The target was UPF0235 protein DSZ28_01075 from Gammaproteobacteria.

Target sequence: MTSLRIKVVPGASRSEIAGWLNDRLKVRVAAVPENGKANRAVEDLLSKALGISSRQVHITAGTQSPRKTVEIEGLSLLDIKNQLGANNT

Starting binder sequence: MSKVEQAKMLIDFLFEQADKILKEDKDAYEELLDDIADFIIENINLTKEQYMILQYFLIYGDAYIDSGDEKDLKKMKEFAELLIKKLEQ

A model of the two together, with the target as the first chain:
Amino acid sequence: MTSLRIKVVPGASRSEIAGWLNDRLKVRVAAVPENGKANRAVEDLLSKALGISSRQVHITAGTQSPRKTVEIEGLSLLDIKNQLGANNT
Amino acid sequence: MSKVEQAKMLIDFLFEQADKILKEDKDAYEELLDDIADFIIENINLTKEQYMILQYFLIYGDAYIDSGDEKDLKKMKEFAELLIKKLEQ
């Protein structure tokens, strides 16, 4: 179980992993910031990007905050950073 | 000083520093924006309407940080002013 710090922007024109804001992975999702839709969209985007089940990705803190914590099963923080890139994009 | 008054002061500071901080350190400006959002969420019981206004303030804040476009800044300011107005009621 690995804790990943993220920054989320809901209501974006498209869903994307937008790189790193310091030690937070910045994530944009098209879903509206209402009724947990953005949070579910984040979990789905991350699971697809990491090639794991959505059951392995859970937002556990910051449900109403732009800054959230995600718990990820089955990958180390190094694995996650390597897969999502430490590169600038 | 009330939490609403503190929020207003923080938002005023954010906009006063926009040209300087954004040009020099976009990440620092984005962290300040997110700090203000978390202050509001943690210290003020927001109605559903007020929460959604806060979200659009943050959405246009992200757009402005990314684009530098004055139209995005104008919308960001409009939602900030509306938020404070609704909080003061």

All structures and outcomes described here came from computational prediction, and none was measured in an experiment.

The first mutant, Q55E with I59F, underperformed the starting binder by a wide margin in silico. Both positions lay on binder helix 3, where Q55 had rested against target P33 and I59 against target P10. The mutant could not be placed reliably on the target. A new charge or a bulky ring may have fitted poorly against these proline-bearing loops, and the starting binder remained the working design.

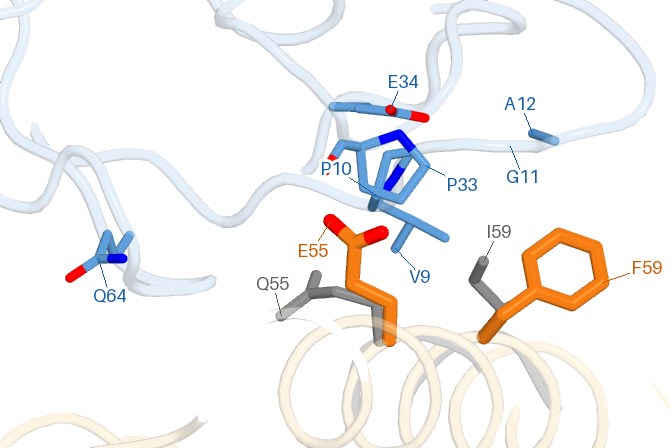
Q55E and I59F overlaid on the earlier pose near target P10 and P33, with old side chains in gray, new ones in orange and target residues in blue. Here and below, any dashes link polar atoms that lie close in one sampled model; only those that persist from model to model count as bonds in the text.

K48L with D66Q was expected to make little difference and was not retained. Binder position 48 made no lasting contact as either residue. Further along helix 3, Q66 replaced the salt bridge from D66 to target R28 with a hydrogen bond and packing, suggesting that a neutral polar partner could serve this arginine about as well.

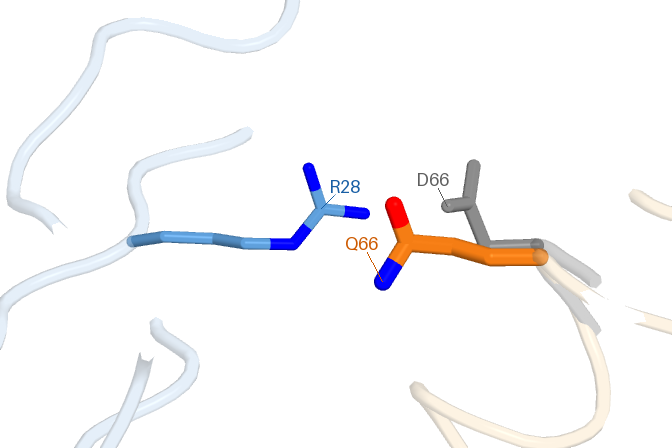
D66Q beside target R28.

The pair E31N and Y51N underperformed in silico. On binder helix 2, the shorter, uncharged N31 kept a hydrogen bond to target N22 but lost the packing on L21 and the salt bridge to R67. On helix 3, Y51 had lain against target Q64 and hydrogen-bonded to its backbone, whereas N51 made no persistent contact. Either loss could have accounted for the decline.

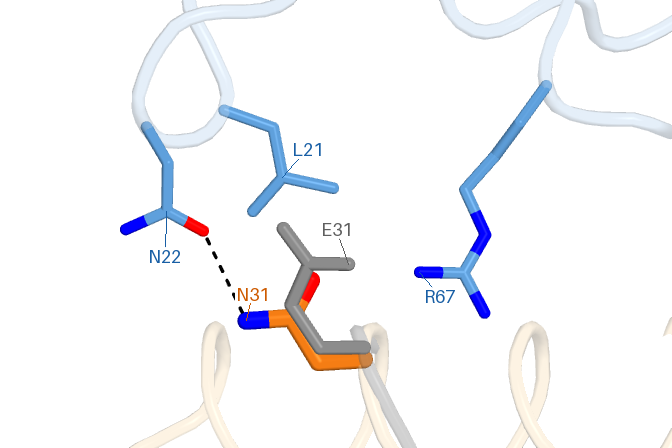
E31N with target L21, N22 and R67.

D34F combined with D38E, both on helix 2, outperformed the working design in silico and took its place. Binder D34 had contacted target K7, P66 and R67, with a salt bridge to K7 and a backbone hydrogen bond to R67. F34 gave up those polar bonds but extended the packing to the target strand residues V8 and V9, while binder E31 picked up both bonds. E38 kept the salt bridge to target R67 and packed against it, although the hydrogen bond to S65 was lost. Covering a nonpolar patch while a neighbor took over the charge pairing was a plausible source of the gain, but the two mutations were not separated.

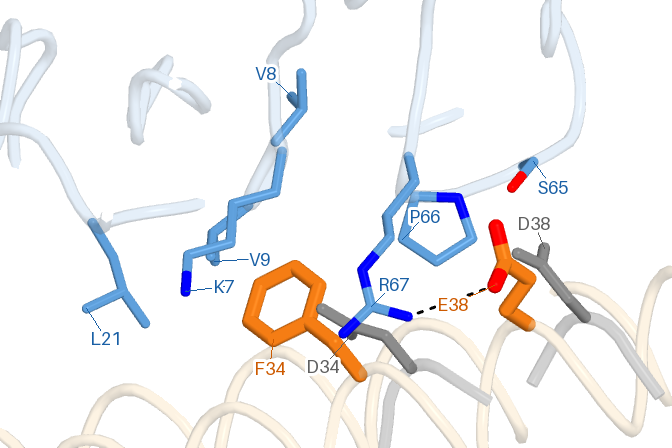
D34F and D38E among target K7, V8, V9, S65, P66 and R67.

Introducing D62E and D66T into this new working design was expected to hurt considerably. Binder E62 preserved the packing on target V9 and the salt bridges to K26 and R28, while T66 lost its salt bridge and only grazed R28. A short threonine may have been unable to support R28 as glutamine had, or the longer acid may have fitted less well, but the contacts did not fully explain so large a drop.

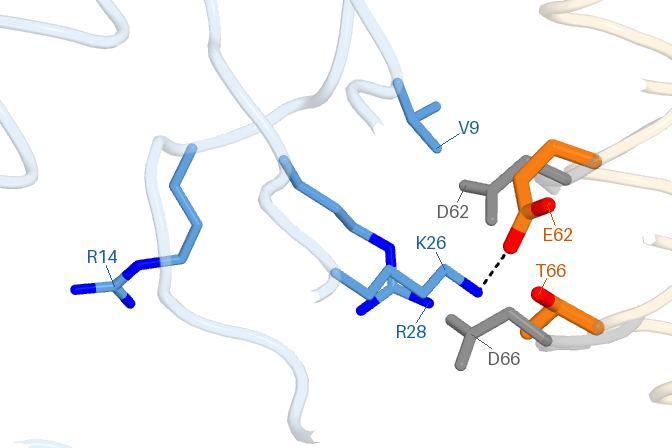
D62E and D66T near target V9, K26 and R28.

A large loss in silico followed E38D with Y51V. Binder D38 still packed on target R67 and formed the salt bridge. V51, however, no longer engaged target Q64, and binder I41 and M52 lost contacts with Q64 and P33, respectively. This pattern suggested that the long tyrosine helped to seat the binder against both target loops.

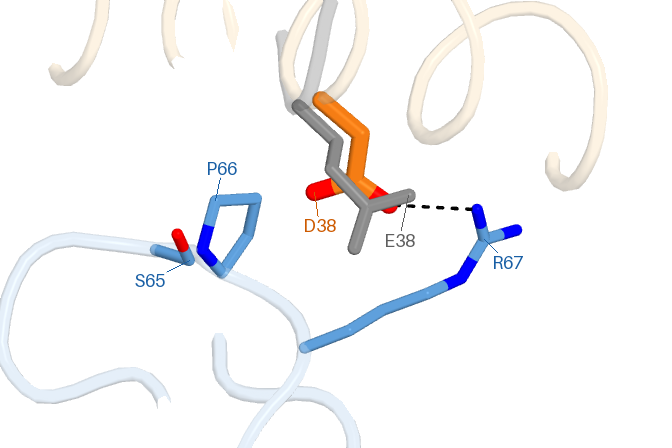
E38D beside target S65, P66 and R67.

The mutant carrying F34D and D62S also underperformed markedly in silico. Restoring aspartate at binder position 34 recovered its salt bridge to target K7 but removed its packing on V8 and V9, and binder E31 lost its own bridge to K7. S62 still touched target V9 but had no charge to pair with K26 and R28. Nonpolar and ionic contacts were thus lost together.

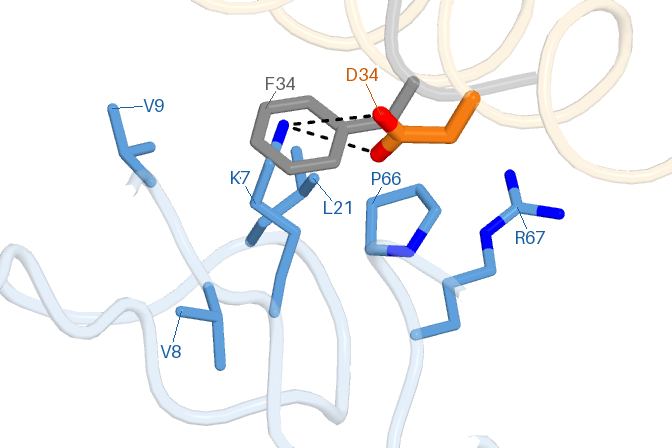
F34D with target K7, V8, V9, P66 and R67.

F34H and I41L, both on helix 2, were together expected to hurt severely. Binder F34 had covered target K7, V8, V9, P66 and R67, and I41 had rested on Q64 and S65. No dependable binding mode emerged for the mutant. The more polar histidine ring may have suited the valines poorly, although the altered branching at position 41 could also have contributed.

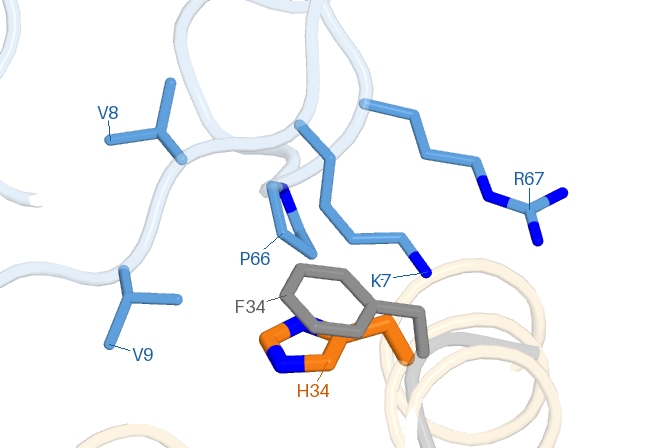
F34H near target K7, V8, V9, P66 and R67.

Despite being conservative, M52I with L58M fell far short of the working design in silico. On binder helix 3, I52 kept the contact with target E34 but lost P33, and M58 only brushed target P66, against which leucine had packed. Both mutations reduced contact with a proline ring, suggesting that side-chain shape mattered here as well as hydrophobicity.

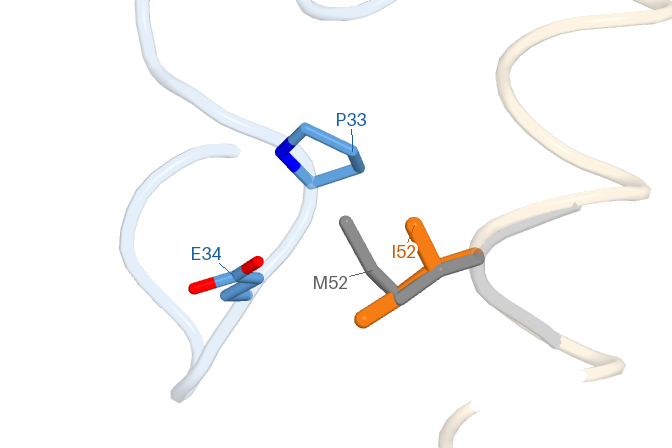
M52I beside target P33 and E34.

Combining E31F with Y51A was expected to hurt greatly. Binder E31 had formed salt bridges with target K7 and R67, which phenylalanine could not replace, and alanine lacked the reach and hydroxyl group that Y51 had offered target Q64. The predicted complex was too uncertain for new contacts to be assigned.

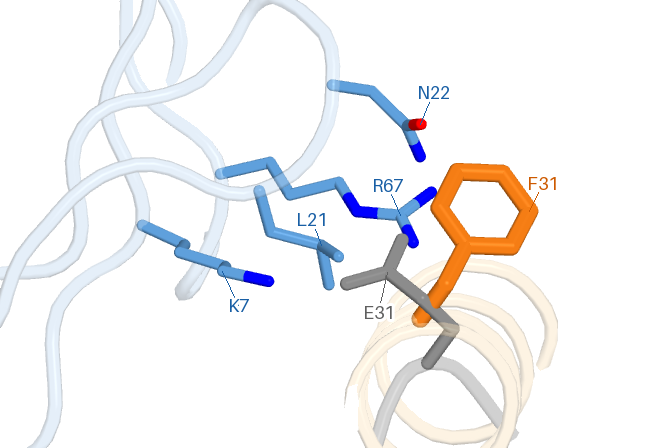
E31F with target K7, L21, N22 and R67.

E38K paired with I59M underperformed badly in silico. The lysine put a positive charge where binder E38 had paired with target R67, making repulsion a likely factor. Methionine lengthened the side chain that had rested on target P10. Neither effect could be examined, because the mutant had no well-defined position on the target.

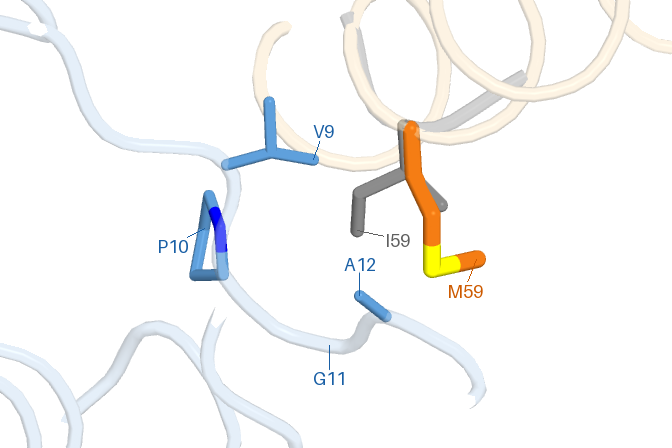
I59M overlaid on the earlier pose near target V9, P10, G11 and A12.

Two helix 2 mutations, E30R and E42L, were jointly expected to hurt substantially. Binder E30 had formed salt bridges with target K7 and K26, whereas E42 had made no regular contact. No reliable complex was obtained. Placing arginine between two target lysines seemed the likelier cause, although it was not tested alone.

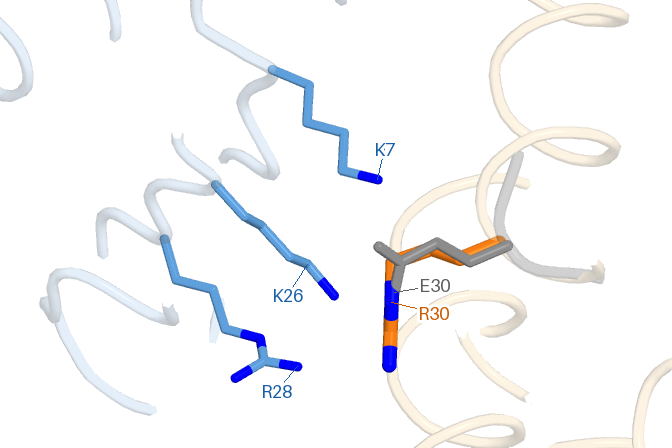
E30R overlaid on the earlier pose near target K7, K26 and R28.

With F34V and I41S, the binder underperformed heavily in silico. V34 still contacted target K7, P66 and R67 but did not reach V8 or V9, and S41 only skimmed the target loop from Q64 to P66. Binder Y51 also lost its hydrogen bond to the target Q64 backbone, and D62 its salt bridge to target K26. Shrinking both side chains appeared to loosen the wider interface, and a small hydrophobic residue did not reproduce the coverage of the ring.

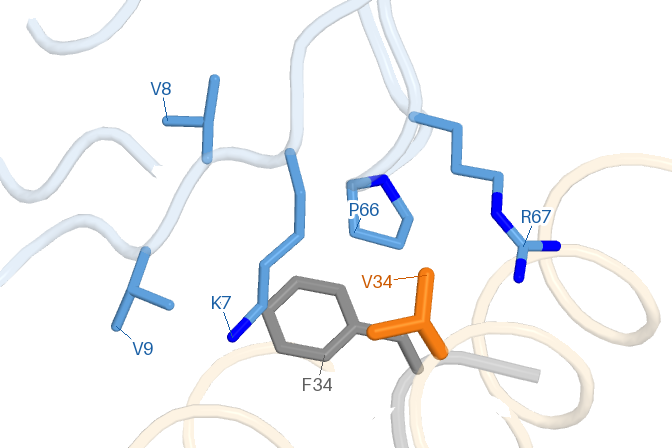
F34V among target K7, V8, V9, P66 and R67.

The double leucine mutant E38L and Y51L was expected to hurt strongly. Leucine could supply neither the salt bridge from binder position 38 to target R67 nor the side-chain hydrogen bond from position 51 to the target Q64 backbone. Its placement on the target was uncertain, so this explanation rested on the earlier contacts alone.

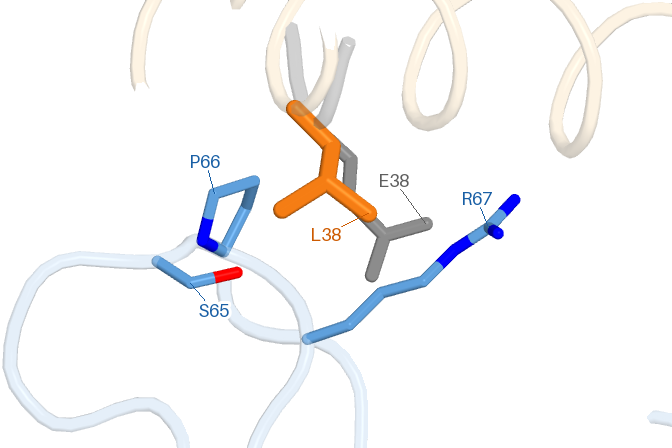
E38L beside target S65, P66 and R67.

A37W with Y51T ranked far below the working design in silico. On binder helix 2, A37 had made only marginal contact with target P66, and tryptophan packed on both P10 and P66. T51 lost hold of target Q64, however, and the contacts from binder I41 to Q64 and M52 to P33 disappeared, as they had with Y51V. Any benefit from the added ring was apparently outweighed.

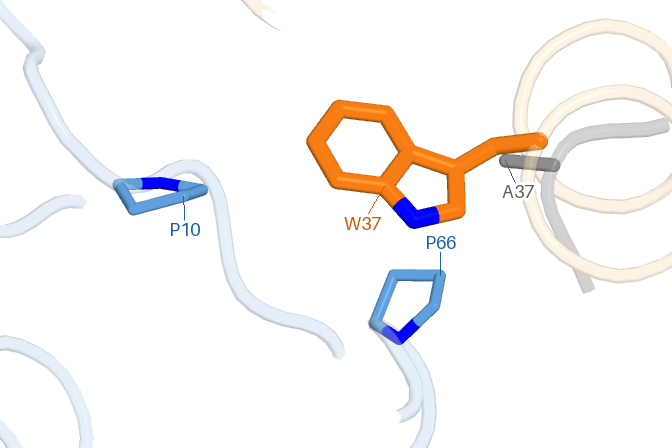
A37W with target P10 and P66.

E38D, this time with D66P, was expected to hurt. Binder D38 kept the salt bridge to target R67 and packed on target P66 and R67. The new binder proline lost contact with target R28 and, lacking a backbone amide hydrogen, may have disturbed helix 3. The decline was smaller than when E38D accompanied Y51V, consistent with a substantial role for the tyrosine.

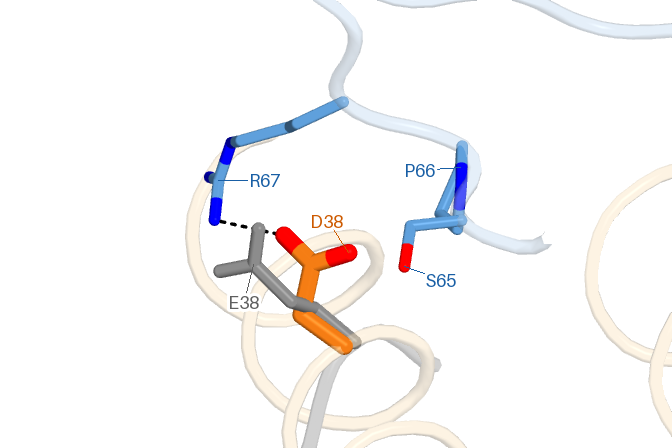
E38D near target S65, P66 and R67.

L54A together with I59T, both on helix 3, outperformed the working design in silico and was carried forward. Binder position 54 had no consistent target contact before or after. I59 had simply packed on target P10, whereas T59 packed on V9 and hydrogen-bonded to the P10 backbone. Binder E38 also gained contacts with target S65 and P66, and binder Y51 replaced M52 against target P33. Threonine, with a methyl group for the valine and a hydroxyl for the loop backbone, plausibly suited this site, although an indirect effect of L54A could not be excluded.

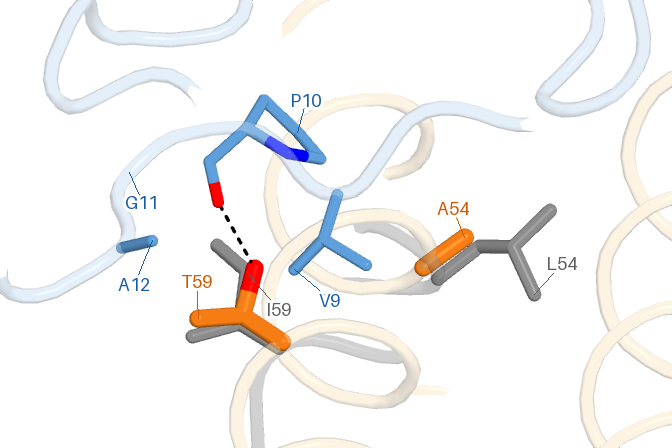
I59T and L54A, shown with target V9, P10, G11 and A12.

Against this updated working design, E31Q with Y51R underperformed in silico. Binder Q31 kept the packing on target L21 but lost both salt bridges, to K7 and R67, and the backbone hydrogen bond to R67. R51 hydrogen-bonded to target Q64 without the tyrosine's packing on P33 and Q64. Binder F34 also lost contact with target V8 and V9, suggesting that its fit depended on the surrounding interactions.

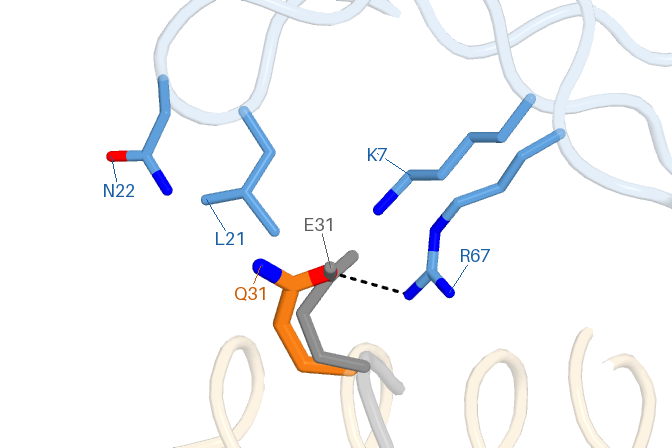
E31Q with target K7, L21, N22 and R67.

F34W with D62R was expected to hurt sharply, and no credible complex was predicted. Tryptophan may have been too large for the site that binder F34 occupied against target K7, V8, V9 and P66. Arginine at binder position 62 reversed a charge that had paired with target K26 and R28, which alone might have been sufficient.

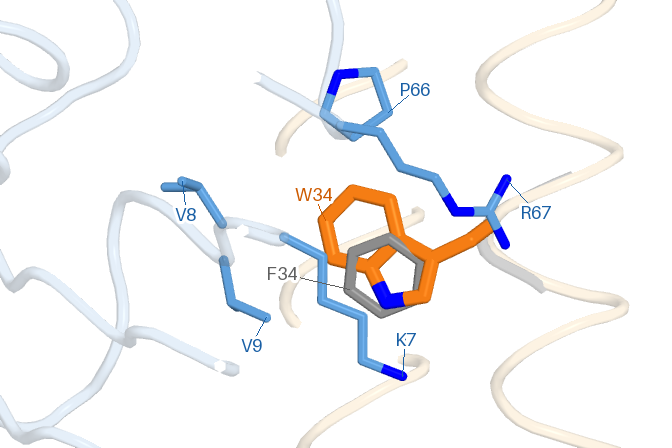
F34W overlaid on the earlier pose near target K7, V8, V9, P66 and R67.

The best design overall carried D34F, D38E, L54A and I59T. It far outperformed the starting binder in silico, and its interface was predicted with confidence.

Final binder sequence: MSKVEQAKMLIDFLFEQADKILKEDKDAYEELLFDIAEFIIENINLTKEQYMIAQYFLTYGDAYIDSGDEKDLKKMKEFAELLIKKLEQ

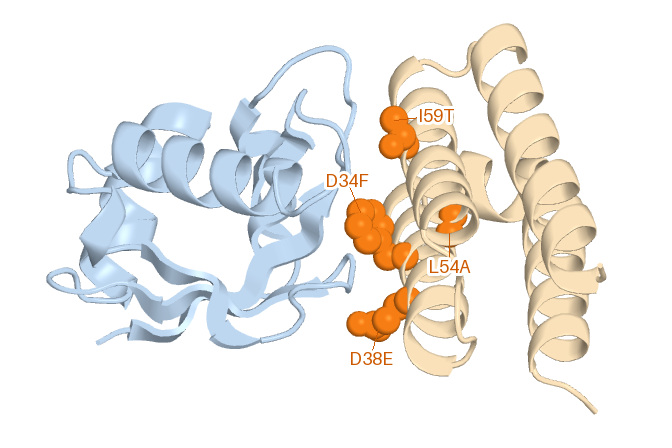
The final complex, with the target in pale blue, the binder in pale orange and the side chains that differ from the start as orange spheres.

The predictions favored a binder that combined acidic side chains with closely fitted nonpolar ones, although the paired mutations left individual contributions uncertain. The basic target strands were matched by binder E30 against K7 and K26, E31 against K7 and R67, D35 and E38 against R67, and D62 against K26 and R28. Binder position 66 appeared to accept either aspartate or glutamine opposite target R28. Among these charges, the preferred residue at binder position 34 was phenylalanine, covering target K7, V8, V9 and P66.

At the target loops, the predictions favored binder Y51 for packing on P33 and Q64 and bonding to the Q64 backbone, and a small hydroxyl-bearing residue, T59, for V9 and the P10 backbone. Binder I41 and L58 supplied branched aliphatic contacts to target P66, while Q55 lay against target P10 and P33.

The predictions disfavored mutants with positive charges at binder positions 30, 38 or 62, without an acid at 31, or with a longer side chain at 59. Every mutant that replaced F34 or Y51 also underperformed in silico, and added hydrophobicity appeared to be a poor substitute for a matched charge or a backbone hydrogen bond.